Q: What is the target, and where does the nanobody sit on it?

A: It is a bacterial protein containing a DUF2019 domain. The site is mostly helical, mixing exposed hydrophobic side chains with polar ones, and the nanobody meets it with its CDR loops and framework. Nothing here has been measured: all structures and effects on binding are a model's predictions.

Q: Here is the target: MTIDEIKIAYRMHATAHGKATMTGDYKAANRSHDELVALVPVMRSFGEAGTAALRELTEDADEAVVCWSATHLLASDEGKALGALEPLARKPGPIGFNAKMVIQQWKKGELPLP

And the starting nanobody: EVQLQESGGGLVQAGGSLRLSCAASGSISSDYAMGWYRQAPGKQREVVAVISGEDDTDYVDSVKGRFTISRDNAKNTVYLQMNSLKPEDTAVYYCNVWRPVAYPYFEWGKGTLVTVSS

Predicted structure:
């Protein structure tokens, strides 16, 4: 896969995960989760280009895309990642709640990242 | 895998109260989050309330001040205390459980029906 194809796939699965989260469709959410997690080592194999792709995804219009990409960016660029997560964490709803929990677990050193 | 059983639904007059329970068949550690969703007739399922393992909560605006989510980890159980019930709260209520980080799992039970008569 090219880095552009990876970004398209990542955005698609993160959007699908967000929709499934809003309706509690756990089967769809877990499928999308597994696809997102599987992309992380592929993105990592591109080195800095993969990290730059995550940074770009943190600026997406879709809040689920921002939440997922910022979460995966935490270990590589904490400042950028937290800068994207903190505004989300203040918003009501499941995506904002998940962002809050990601920040809390990260600060405690307990966040299991791929 | 955690299995979930919702209970506590029923028929109640507007202004009344109900307490929903969701018992888990497996262990639920403090790193799991829990939530309540509801589906009214002809509507899409929506989130109602969520609670973290650290007791942070969030509610949909329409239930704020009327509903309270809580958990009892010793009993592997989450609760939804519903006060000042309105006919628009009529729905099947479902609970979910997930890990609250980048690896969420949502579990459905069979749901419990709440009917609020005017």
């Amino acid at each position: 896969m090219t880095i552009d194809e990876i970004k398209i796939a990542y955005r698609m699965h993160a959007t699908a995960h967000g929709k499934a989260t809003m309706t509690g469709d756990y089967k769809a959410a877990n499928r999308s989760h597994d696809e997102l997690v599987a992309l992380v080592p592929v993105m990592r194999s591109f080195g800095e280009a993969g990290t730059a792709a995550l940074r770009e995804l943190t600026e997406d219009a879709d809040e689920a895309v921002v939440c997922w990409s910022a979460t995966h960016l935490l270990a590589s660029d904490e400042g950028k990642a937290l800068g994207a997560l903190e505004p989300l964490a203040r918003k009501p709803g499941p995506i904002g709640f998940n962002a809050k929990m990601v920040i809390q677990q990260w600060k405690k050193g307990e966040l299991p990242l791929p | 895998e955690v299995q979930l059983q919702e209970s506590g639904g029923g028929l109640v007059q507007a202004g009344g109260s109900l307490r929903l329970s969701c018992a888990a068949s497996g262990s639920i550690s403090s790193d799991y989050a829990m939530g309540w969703y509801r589906q009214a007739p002809g509507k899409q399922r929506e989130v109602v309330a969520v609670i973290s393992g650290e007791d942070d909560t969030d509610y949909v605006d329409s239930v704020k001040g009327r509903f309270t989510i809580s958990r009892d980890n010793a009993k592997n159980t989450v609760y939804l205390q519903m006060n000042s019930l309105k006919p628009e709260d009529t729905a099947v209520y479902y609970c979910n459980v997930w890990r609250p980080v980048a690896y969420p799992y949502f579990e459905w039970g069979k749901g419990t029906l709440v009917t609020v008569s005017s």

How are the residues numbered?

A: Sequentially along each chain, without an antibody numbering scheme. Substitutions are always in the binder, and each mutant is compared with the baseline, the best design so far.

Q: What does Ile51Phe do?

A: It is predicted to diminish binding sharply. Ile51 in CDR2 only grazes the target's Phe97, and the mutant has no reliable pose. This position usually faces the nanobody's core, so a bulky ring may disturb the loop's support.

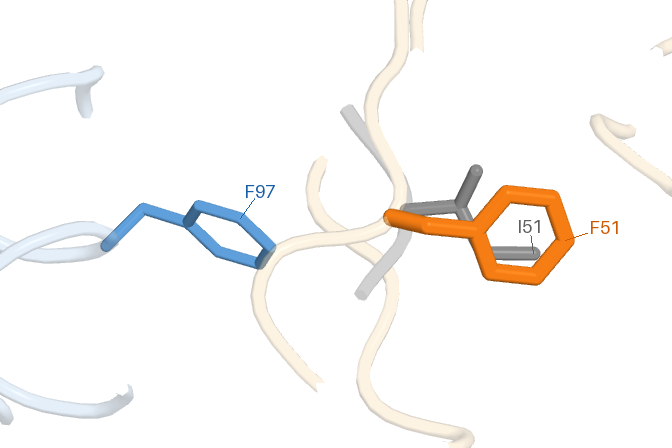
Ile51Phe, overlaid on the earlier pose near Phe97, with the old side chain gray, the new one orange and target residues blue. In every panel, a dashed line is a polar contact in that particular model; only those that persist from model to model count as bonds in the text.

Q: And Tyr105Gln, in CDR3?

A: The model predicts diminished binding. Tyrosine hardly reaches the target's Asn30, whereas glutamine hydrogen-bonds to target Thr21 and, through its backbone, to Asn30. However, binder Asp56 loses its bond to target Gln104, and some packing elsewhere goes, which may outweigh the gains.

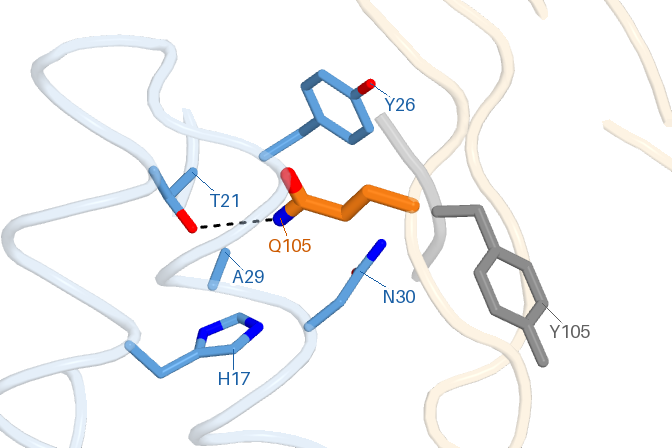
Tyr105Gln with the target's Thr21, Tyr26 and Asn30.

Q: What about Val101Pro?

A: A large boost in binding is predicted, and this becomes the baseline. Valine merely brushes the target's Val102, Leu111 and Pro112; proline packs against Trp68, Thr71, Leu111 and Pro112. Its ring probably both suits this largely hydrophobic patch and restrains CDR3.

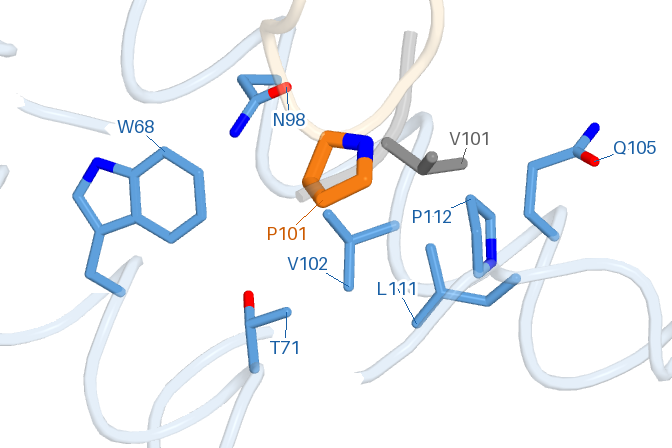
Val101Pro with the target's Trp68, Thr71, Leu111 and Pro112.

Q: How does Ala102Phe+Pro104Tyr fare?

A: The pair is predicted to diminish binding. Position 102 trades backbone hydrogen bonds to the target's His17 and Asn98 for packing on Cys67, Trp68, Thr71 and Asn98. Tyr104 bonds to target Asp34, where proline made little contact. Binder Pro101 and Tyr103 lose some of their earlier packing, so the new rings may crowd their neighbors.

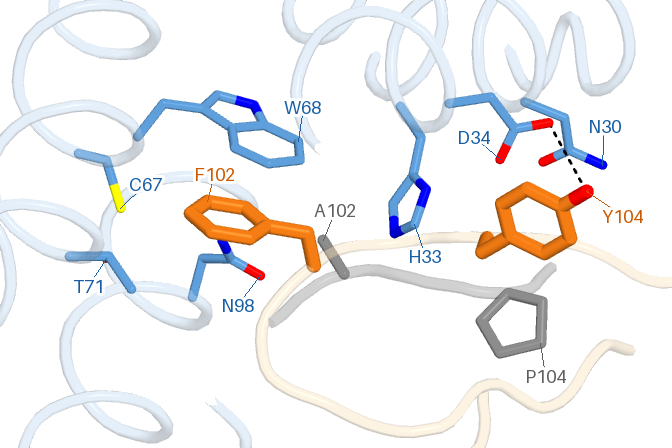
Ala102Phe+Pro104Tyr with the target's His33, Asp34, Trp68 and Asn98.

Q: And Ala102Phe+Tyr103Pro?

A: This combination is predicted to boost binding, and both substitutions join the baseline. The pose shifts, and Phe102 replaces alanine's backbone bonds with packing on the target's Asn98, Met101 and Val102. Tyr103 lay against target Asn30 and His33; proline settles on Trp68, Thr71 and Val102, its backbone bonding to His33. Better hydrophobic coverage may explain the gain, though neither substitution can be credited alone.

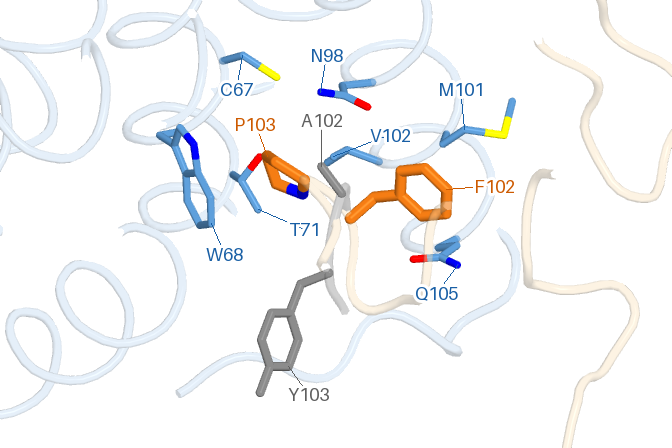
Ala102Phe+Tyr103Pro, with the old binder overlaid on the new pose, near the target's Trp68, Thr71, Met101 and Val102.

Q: What happens with Asp56Ile, in CDR2?

A: Predicted binding diminishes greatly. Aspartate lies against the target's Lys100 and Met101 and hydrogen-bonds to Gln104. Isoleucine keeps only Met101, and the pose moves. A branched, nonpolar side chain seems ill suited to this polar edge.

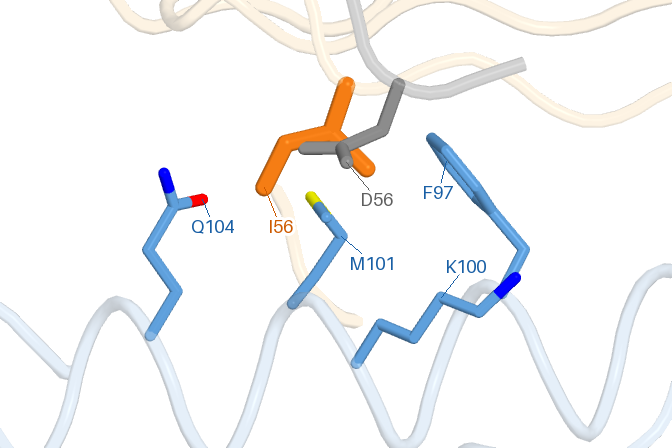
Asp56Ile with the target's Lys100, Met101 and Gln104.

Q: What of Phe102Val+Pro103Phe?

A: Together they are predicted to diminish binding severely. In a shifted pose, Val102 leaves the target's Asn98, Met101 and Val102 for His33 and Pro112. Phe103 scarcely meets His33 and gives up proline's packing. Either change could be responsible.

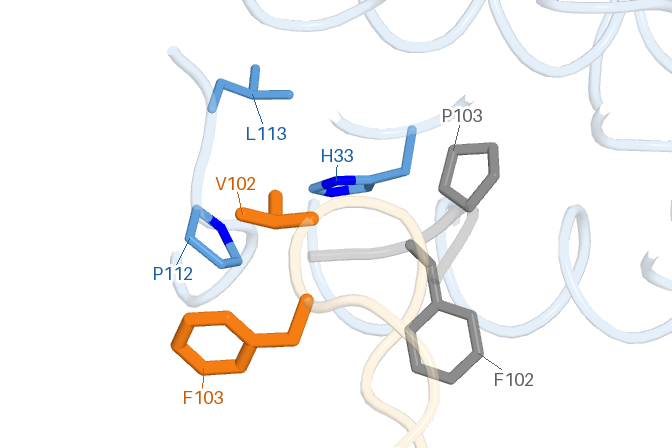
Phe102Val+Pro103Phe, with the old binder overlaid on the new pose, near the target's His33 and Pro112.

Q: And Asp58Glu+Pro103Gly?

A: Binding is predicted to stay about level, so the baseline stands. In CDR2, the longer glutamate keeps aspartate's bond to the target's Gly93 backbone, packs on Pro92 and Phe97, and forms a salt bridge with Lys100. Glycine loses proline's packing as the pose shifts. Gain and loss may cancel.

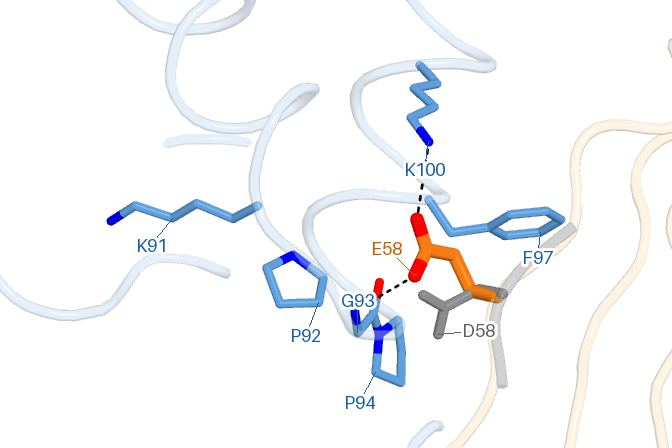
Asp58Glu with the target's Pro92, Gly93, Phe97 and Lys100.

Q: What does Pro101Gly do?

A: It is predicted to diminish binding greatly. Proline now rests on the target's Pro112, whereas glycine only skims Trp68, Val102 and Leu111. The pose moves and framework hydrogen bonds break, perhaps because the loop has lost rigidity.

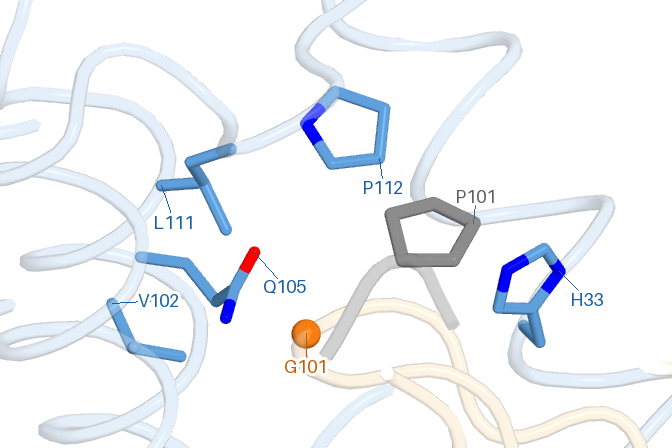
Pro101Gly with the target's Val102, Leu111 and Pro112.

Q: How about Pro101Val+Phe106Pro?

A: The prediction is for much diminished binding. The pose shifts, and Val101 swaps the target's Pro112 for a backbone bond to His33. Phe106 covered target Thr21, Tyr26 and Ala29, its backbone bonding to Asn30; proline, small and lacking an amide hydrogen, just grazes Tyr26. Both changes may contribute.

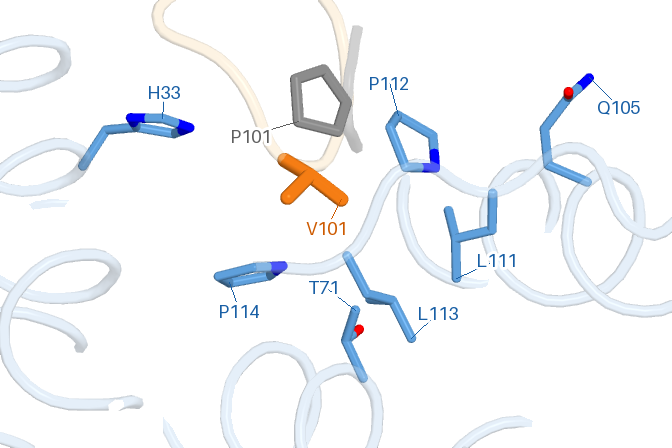
Pro101Val with the target's His33, Leu111 and Pro112.

Q: And Val50Pro+Asp56Tyr?

A: Predicted binding is essentially unchanged, and neither is kept. In CDR2, Pro50 packs on the target's Phe97 as valine did. Tyr56 gives up target Gln104 and Met101 but lies against Phe97 and Lys100. Aspartate's hydrogen bond therefore looks replaceable, perhaps by aromatic packing that isoleucine could not supply.

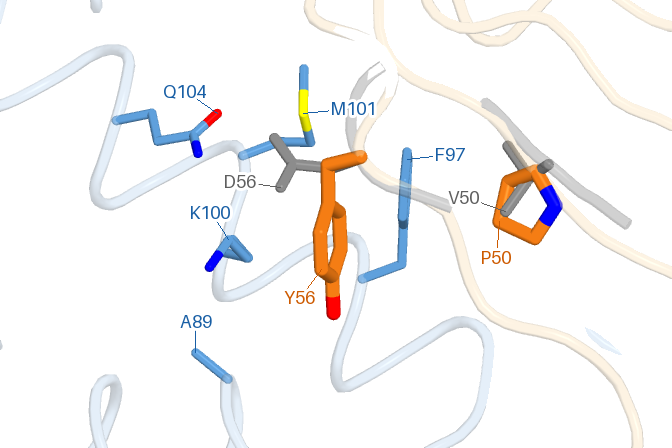
Val50Pro+Asp56Tyr with the target's Phe97, Lys100 and Gln104.

Q: What about Pro100Leu, in CDR3?

A: It is predicted to diminish binding markedly. Proline hardly contacts the target's Gln105, and leucine gains packing on Met101. Yet the pose shifts, pulling binder Ala33 off target Phe97. This proline probably matters for loop shape.

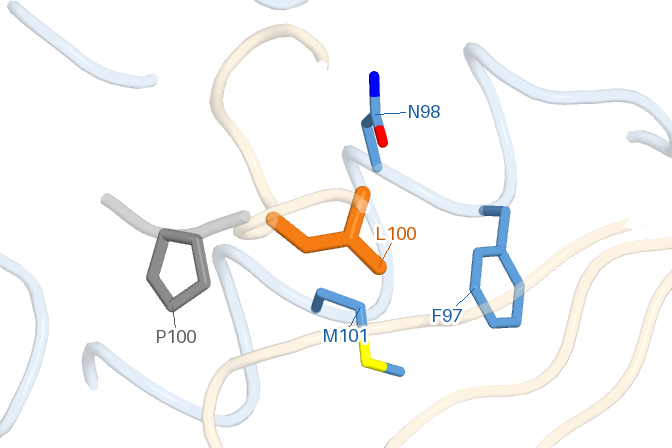
Pro100Leu, with the old binder overlaid on the new pose, near the target's Phe97 and Met101.

Q: And Ser52Val, in CDR2?

A: Here the model expects binding to diminish steeply. Serine fits against the target's Phe97 and Met101, while valine retains only Met101. Nearby, binder Glu54 loses its salt bridge to target Lys108, suggesting that the extra bulk displaces the loop.

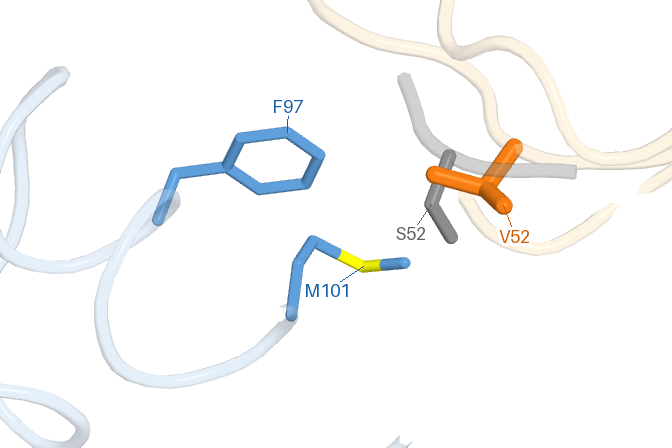
Ser52Val with the target's Phe97 and Met101.

Q: What does Pro103Phe do alone?

A: It is predicted to diminish binding heavily. Proline's packing on the target's Trp68, Thr71 and Val102 disappears, along with its backbone bond to His33, and the pose changes. Since glycine was tolerated alongside Asp58Glu, bulk may be the main problem.

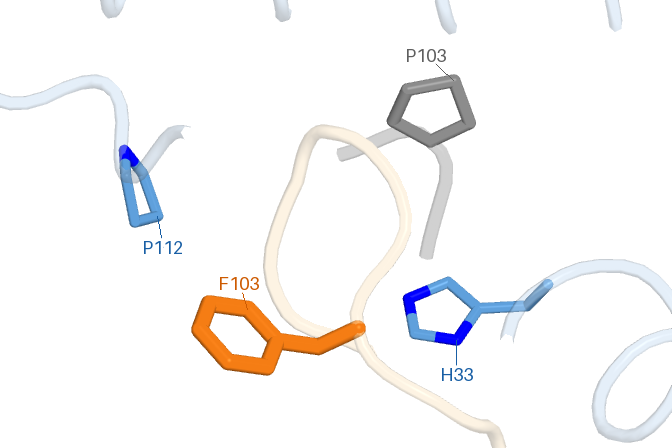
Pro103Phe, with the old binder overlaid on the new pose, near the target's His33 and Pro112.

Q: How does Phe102Trp+Phe106Gly fare?

A: Greatly diminished binding is predicted. In a shifted pose, Trp102 leaves the target's Met101 and spreads onto His17, Cys67, Trp68 and Thr71. Gly106 forfeits phenylalanine's packing and its bond to target Asn30. Broad contact at one position apparently cannot offset losses elsewhere.

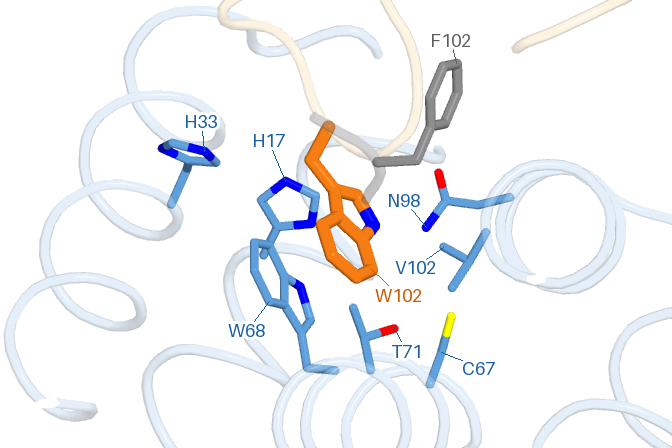
Phe102Trp with the target's His17, Cys67, Trp68 and Thr71.

Q: And Phe102Trp by itself?

A: It is predicted to boost binding, and becomes the baseline. Tryptophan keeps phenylalanine's contacts with the target's Asn98, Met101 and Val102 and also reaches Phe97, probably filling this surface more fully. Binder Asp31 also no longer sits near the like-charged target Glu110. The contrast implicates Phe106Gly in the previous mutant's decline.

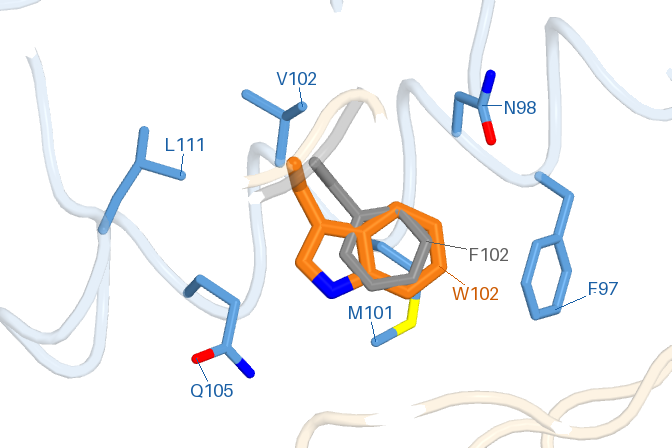
Phe102Trp with the target's Phe97, Asn98, Met101 and Val102.

Q: Which design is best overall?

A: The one carrying Val101Pro+Ala102Trp+Tyr103Pro, with a confidently modelled interface and a large predicted boost in binding over the start: EVQLQESGGGLVQAGGSLRLSCAASGSISSDYAMGWYRQAPGKQREVVAVISGEDDTDYVDSVKGRFTISRDNAKNTVYLQMNSLKPEDTAVYYCNVWRPPWPPYFEWGKGTLVTVSS

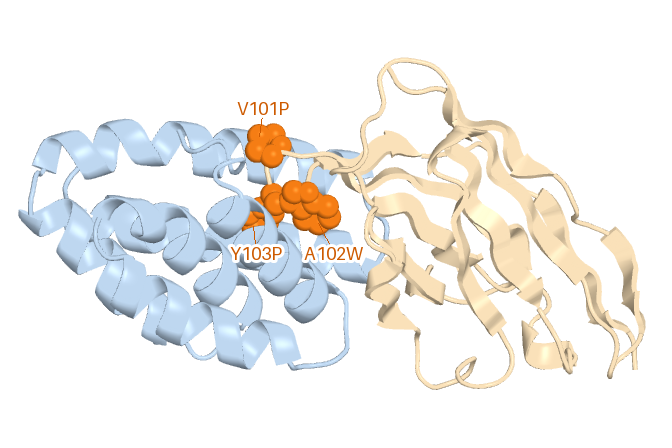
The final complex, with the target pale blue, the binder pale orange and side chains differing from the start as orange spheres.

Q: What does this target want from a binder?

A: The predictions favor a CDR3 shaped by prolines at 100, 101 and 103, the last resting on the target's Trp68, Thr71 and Val102. They favor a large aromatic at binder position 102, best tryptophan, over target Phe97, Asn98, Met101 and Val102, and binder Phe106 against target Thr21 and Ala29.

In CDR2, they favor a small Ser52, Glu54 paired with target Lys108, and Asp56 bonded to target Gln104, though tyrosine passes at 56 alongside Val50Pro. Framework Tyr37 and Arg45 hold the target's backbone at Thr21 and Gly24.

They argue against bulky rings at binder positions 51 and 103, valine at 52, isoleucine at 56, loosening the loop at 100 or 101, and stripping the aromatic side chain from 106. Added contacts appear to help only when the rest of the interface stays well seated.